# Changing a nanobody against bacterial ribosomal protein uL24

An arginine on a β-strand stood out at this site on uL24, a protein of the bacterial large ribosomal subunit. Nearby lay a few aliphatic side chains and a second arginine in a loop.

Target: MHVKKGDSIIVLTGEDRGKTGRVLLTIPKRNRVIVEGINFVIRHTRPTQTSPQGGRIQKEAPIHASNVRVISEG

Starting nanobody (VHH): EVQLVESGGGLVQPGGSLRLSCTASGMIINIEMMGWYRQAPGNQRELAATILGGGVPVYADSVKGRFTISRDKNTVYLQMNSLKPEDTAVYYCHLDIRVGSYGNKQYWGQGTQVTVSS

Co-folded model of the target and the binder:
């Protein structure tokens, strides 16, 4: 994998094409990375006694490393 | 093989303008990025501006609003306006092409000095 935690990257494809961000985490086994500010998804949290409806949060989801290029090493 | 021929650069006063150009010679297909990186003394080389395949321009925050990148076939131009001393750097033409399904190849120019000084 050509990308490591702390690198700044540019997204080459998809909805986030042209966006830049810092790599928060790498997932080498799946050739994926999590990049700050890129590929937000909505995650529904489970209902609990104190929050019976659960909740919604936005969080960066993994993207494939082949779809990014390193523009600055961290 | 692909060769990048750069022109432009030089010495200007703060607030001045320069226009860089770079032409790629040879057969160029599957362009992913074509644009400019810059490197000031003691710093890492950083992206200044690039055009992605399909014509989407991307700028570093430090140059946004002052630099304009454009591409005509195999030639990329960087119009640099409102130049500041912190823009002083060697500017390198950069080309990234996709090779096959999963690979890429990068080409770099020799670099051209831009100096912004009173």
């Amino acid at each position: 994998m050509h990308v490591k935690k702390g690198d700044s990257i540019i997204v080459l494809t998809g909805e986030d094409r042209g966006k830049t961000g810092r790599v928060l985490l790498t997932i080498p086994k799946r050739n994926r990375v999590i990049v700050e500010g890129i590929n937000f998804v909505i995650r529904h949290t489970r209902p609990t006694q104190t929050s019976p409806q659960g909740g919604r949060i936005q969080k960066e989801a993994p993207i494939h490393a082949s779809n990014v290029r390193v523009i600055s090493e961290g | 093989e692909v060769q990048l021929v750069e022109s432009g650069g030089g010495l200007v006063q703060p607030g001045g303008s320069l226009r860089l150009s770079c032409t790629a010679s040879g057969m160029i297909i599957n362009i992913e990025m074509m644009g400019w990186y810059r490197q000031a003394p003691g710093n890492q080389r950083e992206l200044a501006a690039t055009i992605l395949g399909g014509g989407v321009p991307v700028y570093a925050d430090s140059v946004k609003g002052r630099f304009t990148i454009s591409r005509d076939k195999n030639t990329v131009y960087l119009q640099m306006n409102s130049l500041k001393p912190e823009d002083t750097a060697v500017y390198y033409c950069h080309l990234d092409i996709r090779v096959g399904s999963y690979g890429n190849k990068q080409y770099w120019g020799q670099g051209t000095q831009v100096t912004v000084s009173s």

The structures, and the effect of every change, were inferred from computer predictions rather than measured. Numbering runs sequentially along each chain, with no antibody scheme applied. Each mutant was built on the running best, initially the starting nanobody.

## Mutant 1: L52N

Binder L52, in CDR2, rested against target I10 and R17. It seemed from the prediction that L52N bound less strongly than the running best. No reliable pose emerged. A polar amide was probably a poor partner for an isoleucine and the hydrocarbon stem of an arginine.

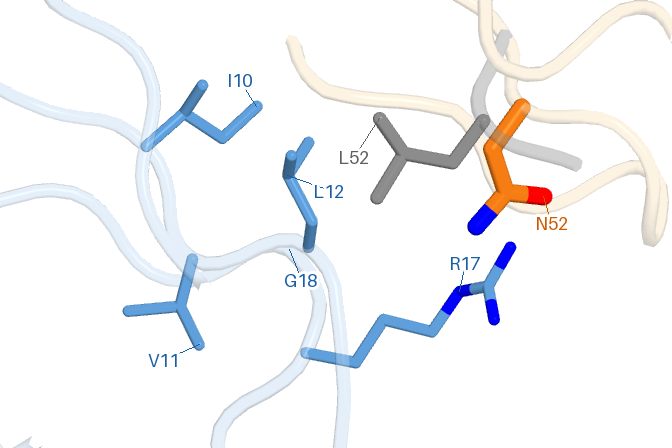
L52N laid onto the earlier pose near I10 and R17, with the old side chain gray, the new one orange and target residues blue. The close-ups each come from a single predicted structure, whose polar contacts are dashed; the text goes by what most predictions agree on, which may be fewer bonds.

## Mutant 2: N104K

Binder N104, in CDR3, lay against target R69. Introducing N104K was predicted to impair binding. The complex was too uncertain to read contacts from, but a positive charge beside an arginine was a plausible cause.

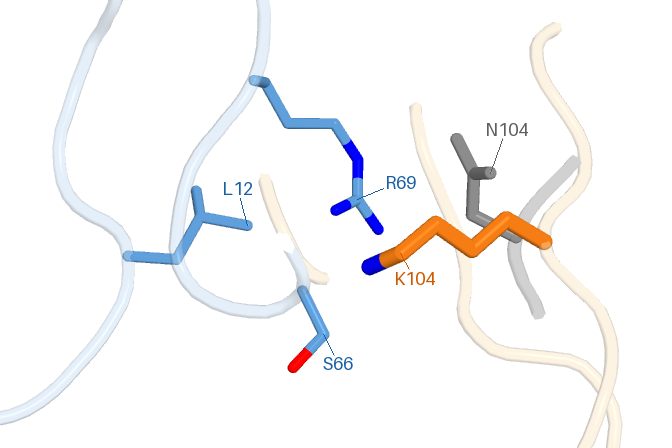
N104K laid onto the earlier pose near target L12, S66 and R69.

## Mutant 3: L52F

Here an aromatic ring replaced the leucine touching target I10 and R17. The computed affinity of L52F trailed that of the running best. With no dependable pose, I could only infer that hydrophobicity was not enough and that the ring fitted badly.

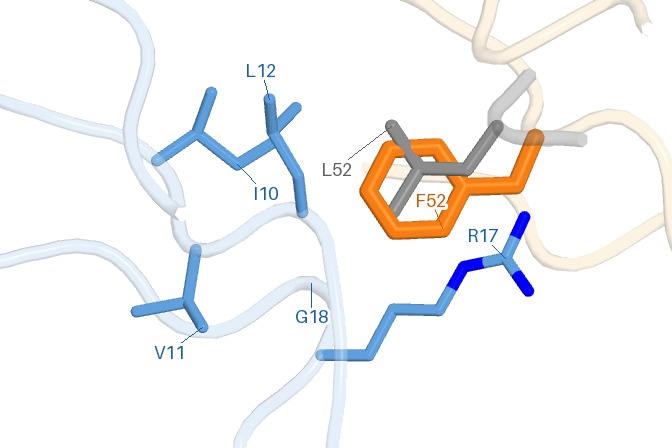
L52F beside target I10, L12 and R17.

## Mutant 4: L52Y

Tyrosine offered a ring plus a hydroxyl where leucine had met target I10 and R17. The change hurt predicted binding and left the docking uncertain. As with phenylalanine, bulk was the likely problem.

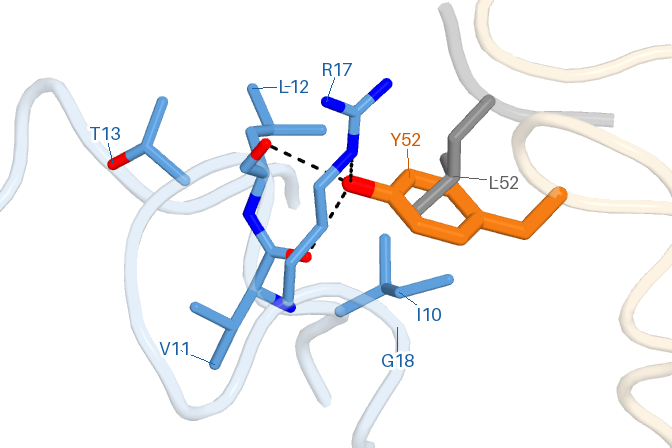
L52Y among target I10, L12, T13 and R17.

## Mutant 5: V58I

Binder V58, in CDR2, sat on target I10 and G18. The binder bearing V58I was expected to engage the target less tightly than the running best, and it could not be placed with confidence. A glycine lets neighbours approach the backbone closely, so there may have been no room for another carbon.

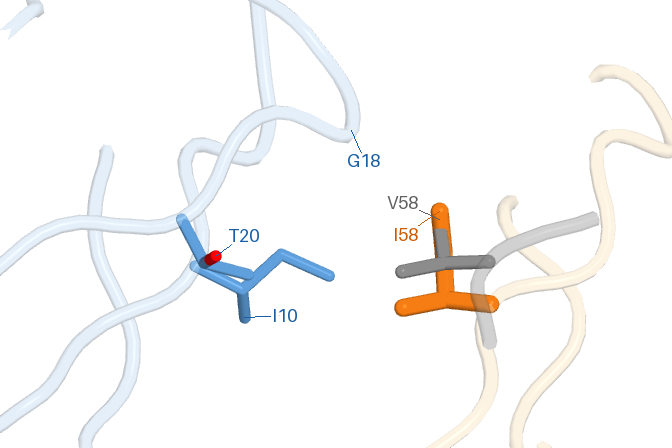
V58I near target I10, G18 and T20.

## Mutant 6: T50V/L52D/N104Q

Binder T50, in CDR2, only grazed target I10, while L52 contacted I10 and R17, and N104 contacted R69. This variant appeared to bind less strongly than the running best in the model, with no trustworthy pose. An aspartate against target I10 was a reasonable suspect, although the three changes could not be separated.

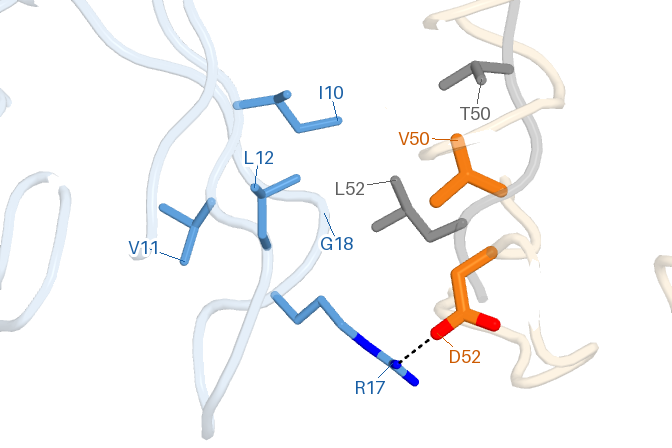
L52D and T50V near target I10, L12 and R17.

## Mutant 7: L52P

Proline took the place of the leucine lying on target I10 and R17. Once introduced, it impaired modelled binding and gave no settled complex. Although nonpolar, proline restricts the backbone and lacks an amide hydrogen, so it may have distorted CDR2.

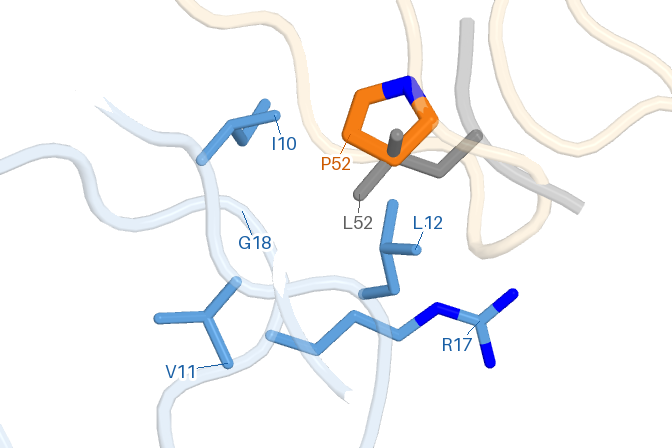
L52P next to target I10, V11 and R17.

## Mutant 8: M33Q/L52K/D96E

Binder M33, in CDR1, touched target I10, L12 and R69. L52 touched I10 and R17, and D96, in CDR3, formed a salt bridge with R69. The predicted affinity of the triple mutant fell short of the running best's, and its pose was unreliable. Two hydrophobic side chains had become polar and the acid had lengthened, and any of these could have contributed.

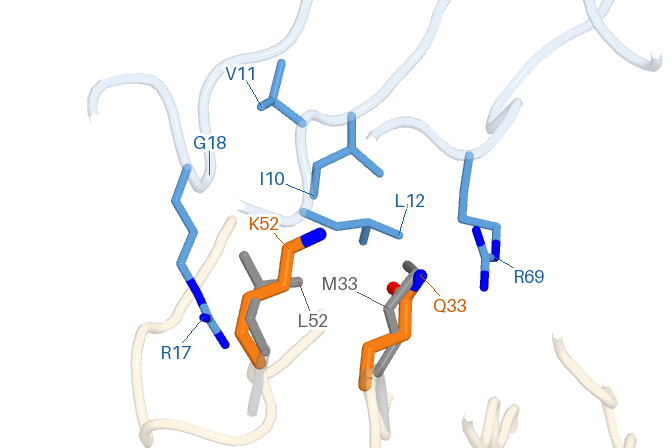
L52K and M33Q laid onto the earlier pose near target I10, L12, R17 and R69.

## Mutant 9: L52E

Glutamate replaced the leucine against target I10 and R17, putting an acid near the arginine. The change was computed to hurt binding. No convincing pose supported a salt bridge, which suggested that nonpolar contact mattered more here than charge pairing.

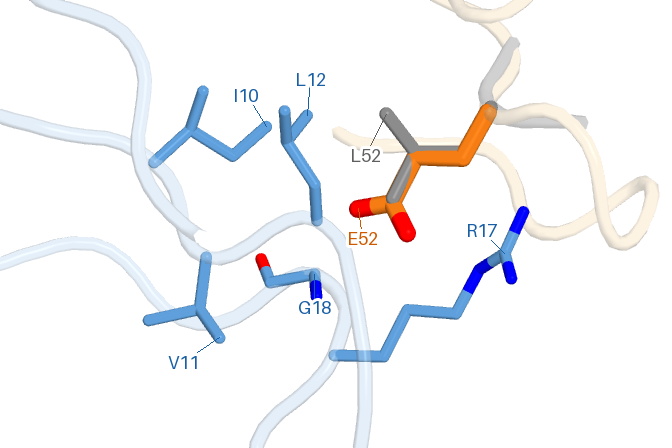
L52E laid onto the earlier pose near target I10 and R17.

## Mutant 10: E32Y

Binder E32, in CDR1, just brushed target L12 and R69. With E32Y, the binder was predicted to engage less tightly than the running best, and its position was uncertain. Such faint contacts did not explain the loss, though an acid may have been useful near two target arginines.

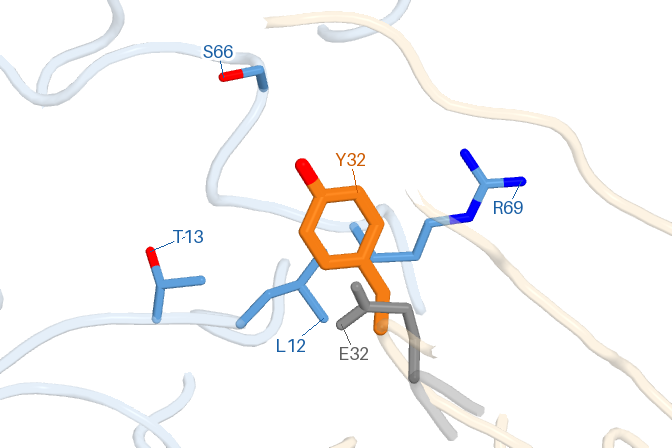
E32Y near target L12, T13, S66 and R69.

## Mutant 11: M33I

Binder M33 spanned target I10, L12 and R69. It seemed that M33I bound less strongly than the running best, going by a prediction that yielded no firm pose. A stiffer, β-branched isoleucine perhaps could not match methionine's flexible reach.

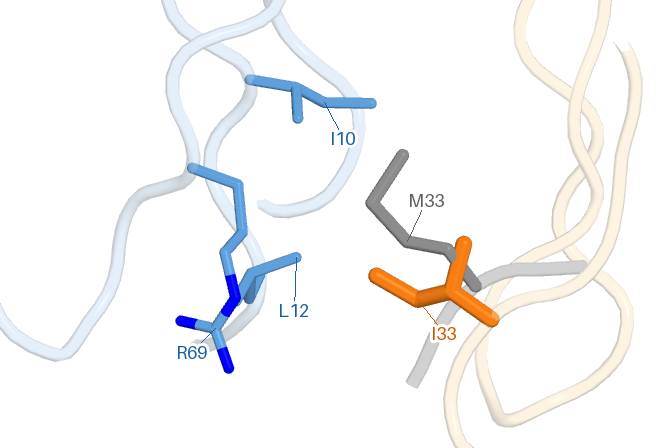
M33I laid onto the earlier pose with target I10, L12 and R69.

## Mutant 12: L52V

Valine shortened the side chain resting on target I10 and R17. Introducing it had essentially no effect on predicted binding, and the running best stayed unchanged. V52 kept both contacts and added target L12. Position 52 apparently wanted a compact, branched aliphatic residue.

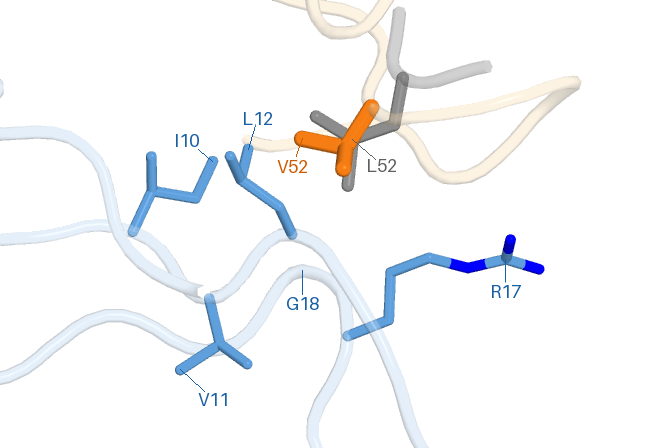
L52V with target I10, L12 and R17.

## Mutant 13: G54P

Binder G54, in CDR2, made only glancing contact with target R17. The modelled affinity of G54P roughly equalled that of the running best, and the change was not kept. Proline likewise just skimmed R17, while binder Y102 gained contact with target S66. This peripheral position seemed to tolerate a stiffer backbone.

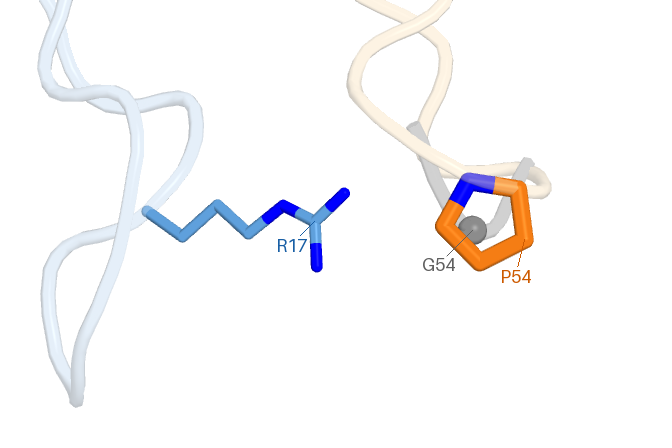
G54P beside target R17.

## Mutant 14: I29S/G53S/Y102H

Binder G53, in CDR2, hydrogen-bonded to target R17 through its backbone. Neither I29, in CDR1, nor Y102, in CDR3, touched the target consistently. Together the changes helped predicted binding, and this mutant became the running best.

S53 kept the backbone bond and added a side-chain hydrogen bond to target R17. H102 settled against target S66, while S29 made no lasting contact. Binder E32 gained contact with target L12 and a salt bridge to R17, as M33 lost L12. A better hold on R17 was a plausible explanation, but no single change could take the credit.

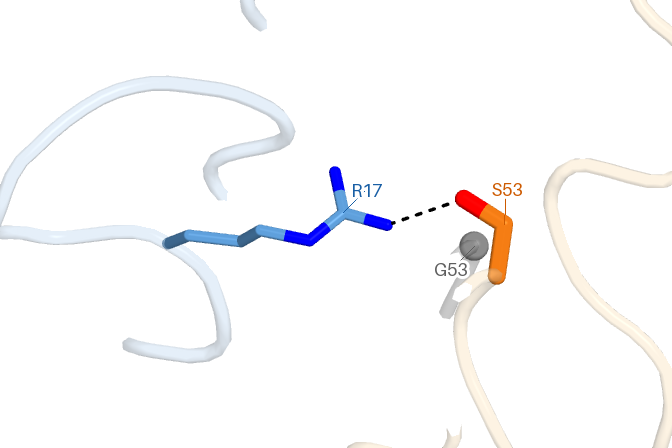
G53S next to target R17.

## Mutant 15: R98F

Binder R98, in CDR3, scarcely reached target R69. The binder bearing R98F was computed to engage far less tightly than the running best, with no credible pose. That marginal contact did not account for so large a drop. The arginine may have supported the shape of CDR3.

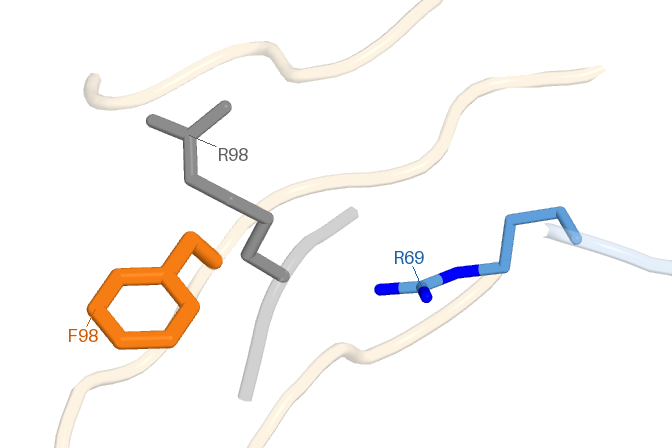
R98F near target R69.

## Mutant 16: N104F

Binder N104 still lay against target R69. According to the prediction, N104F bound far more strongly than the running best, and it was carried forward.

F104 contacted both R69 and H2 of the target. Binder M33 regained target L12, and framework Y37 now touched target I71 and hydrogen-bonded to the backbone of V70. Aromatic rings stack well on arginine and histidine, so this one probably helped seat the framework against the target strand. Since it was a lone change, the gain could be assigned to it.

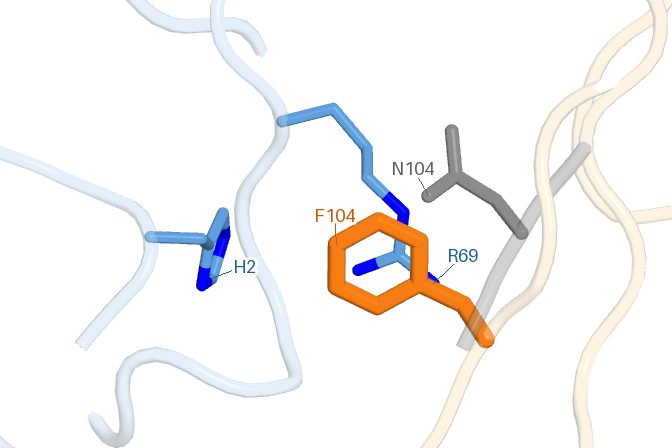
N104F with target H2 and R69.

## Mutant 17: V56L

Binder V56, in CDR2, was only lightly in touch with target R17. Introducing V56L improved predicted binding, making this the new running best. Leucine made full contact with R17, probably because its extra length let it cover the arginine's hydrocarbon stem.

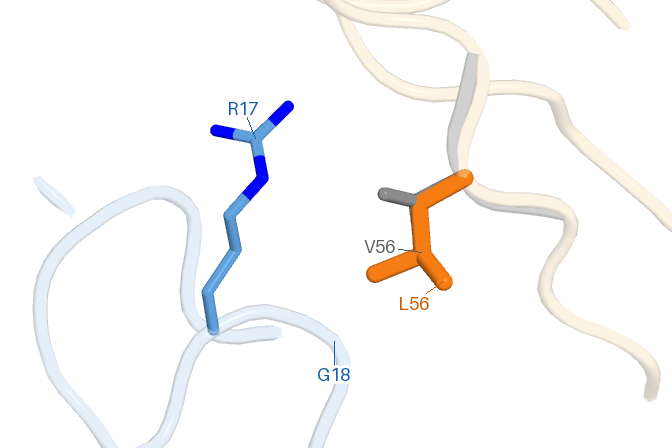
V56L near target R17 and G18.

## Mutant 18: S53G/H102Y/F104N

These changes restored three starting residues. Binder S53 had been hydrogen-bonding to target R17, H102 by now rested on target H64, and F104 touched target H2 and R69. The expected affinity trailed far behind that of the running best.

G53 merely grazed R17, Y102 had no steady partner, and N104 kept only R69. Binder Y37 lost its hydrogen bond to target V70, and a backbone-to-backbone bond between framework L47 and target I71 also disappeared. Given mutant 16, losing the phenylalanine probably explained part of the drop.

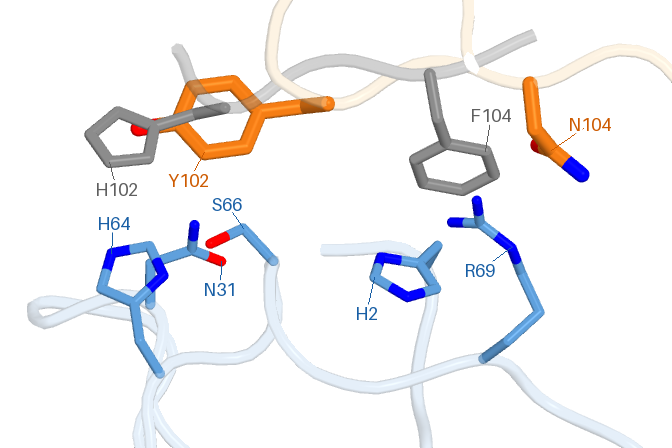
F104N and H102Y near target H2, H64, S66 and R69.

## Mutant 19: R98Q/H102Q/F104E

Binder R98 now sat close to the like charge of target R69. H102 lay on target H64, and F104 on H2 and R69. The combined changes hurt predicted binding badly.

Q98 hydrogen-bonded to target R69 and E104 formed a salt bridge with it, while binder E32 picked up target L12 and a salt bridge to R17. However, the H2 and H64 contacts vanished, M33 lost L12, and the framework hydrogen bonds to target V70 and I71 were gone. The new polar pairs apparently could not replace that fit, though no one change was isolated.

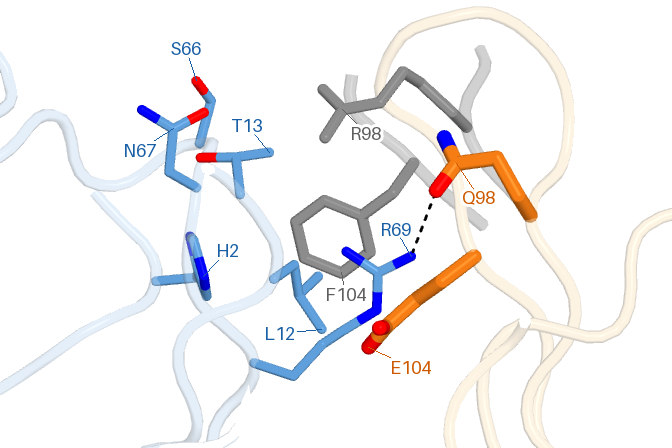
F104E and R98Q near target H2, S66 and R69.

## What this target wanted

The overall best was mutant 17, carrying I29S/G53S/V56L/Y102H/N104F. It had a confidently modelled interface and was predicted to bind far better than the start.

Final nanobody: EVQLVESGGGLVQPGGSLRLSCTASGMISNIEMMGWYRQAPGNQRELAATILSGGLPVYADSVKGRFTISRDKNTVYLQMNSLKPEDTAVYYCHLDIRVGSHGFKQYWGQGTQVTVSS

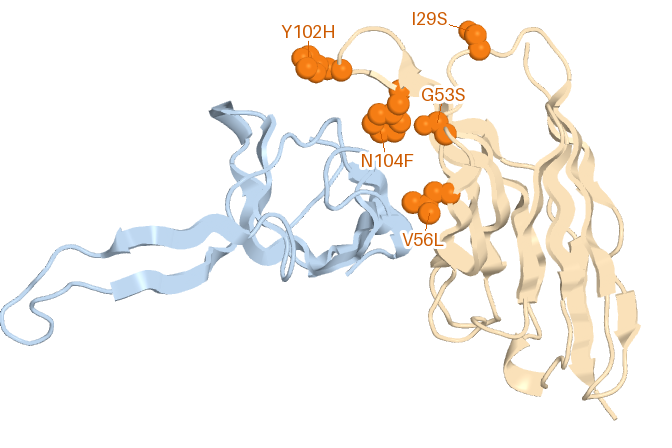
The final complex, with the target pale blue, the binder pale orange and side chains that differ from the start as orange spheres.

Around target R69, the predictions favored an aromatic ring at binder position 104 that also reached target H2, alongside the D96 salt bridge and a flexible M33. Next to these, framework Y37 and L47 held target V70 and I71 through backbone hydrogen bonds and nonpolar contact.

Around target I10 and R17, they favored closely sized aliphatic residues: leucine or valine at binder position 52, valine at 58 and leucine at 56. The hydrogen-bonding S53 belonged to the favored design, as did H102 against target H64, but neither was tested alone.

They disfavored polar, charged, aromatic or proline residues at binder position 52, isoleucine at 33 or 58, lysine at 104, and aromatic replacements for E32 or R98. Overall, the predictions favored covering the target's two arginines with well-fitted nonpolar side chains over trading those side chains for acids.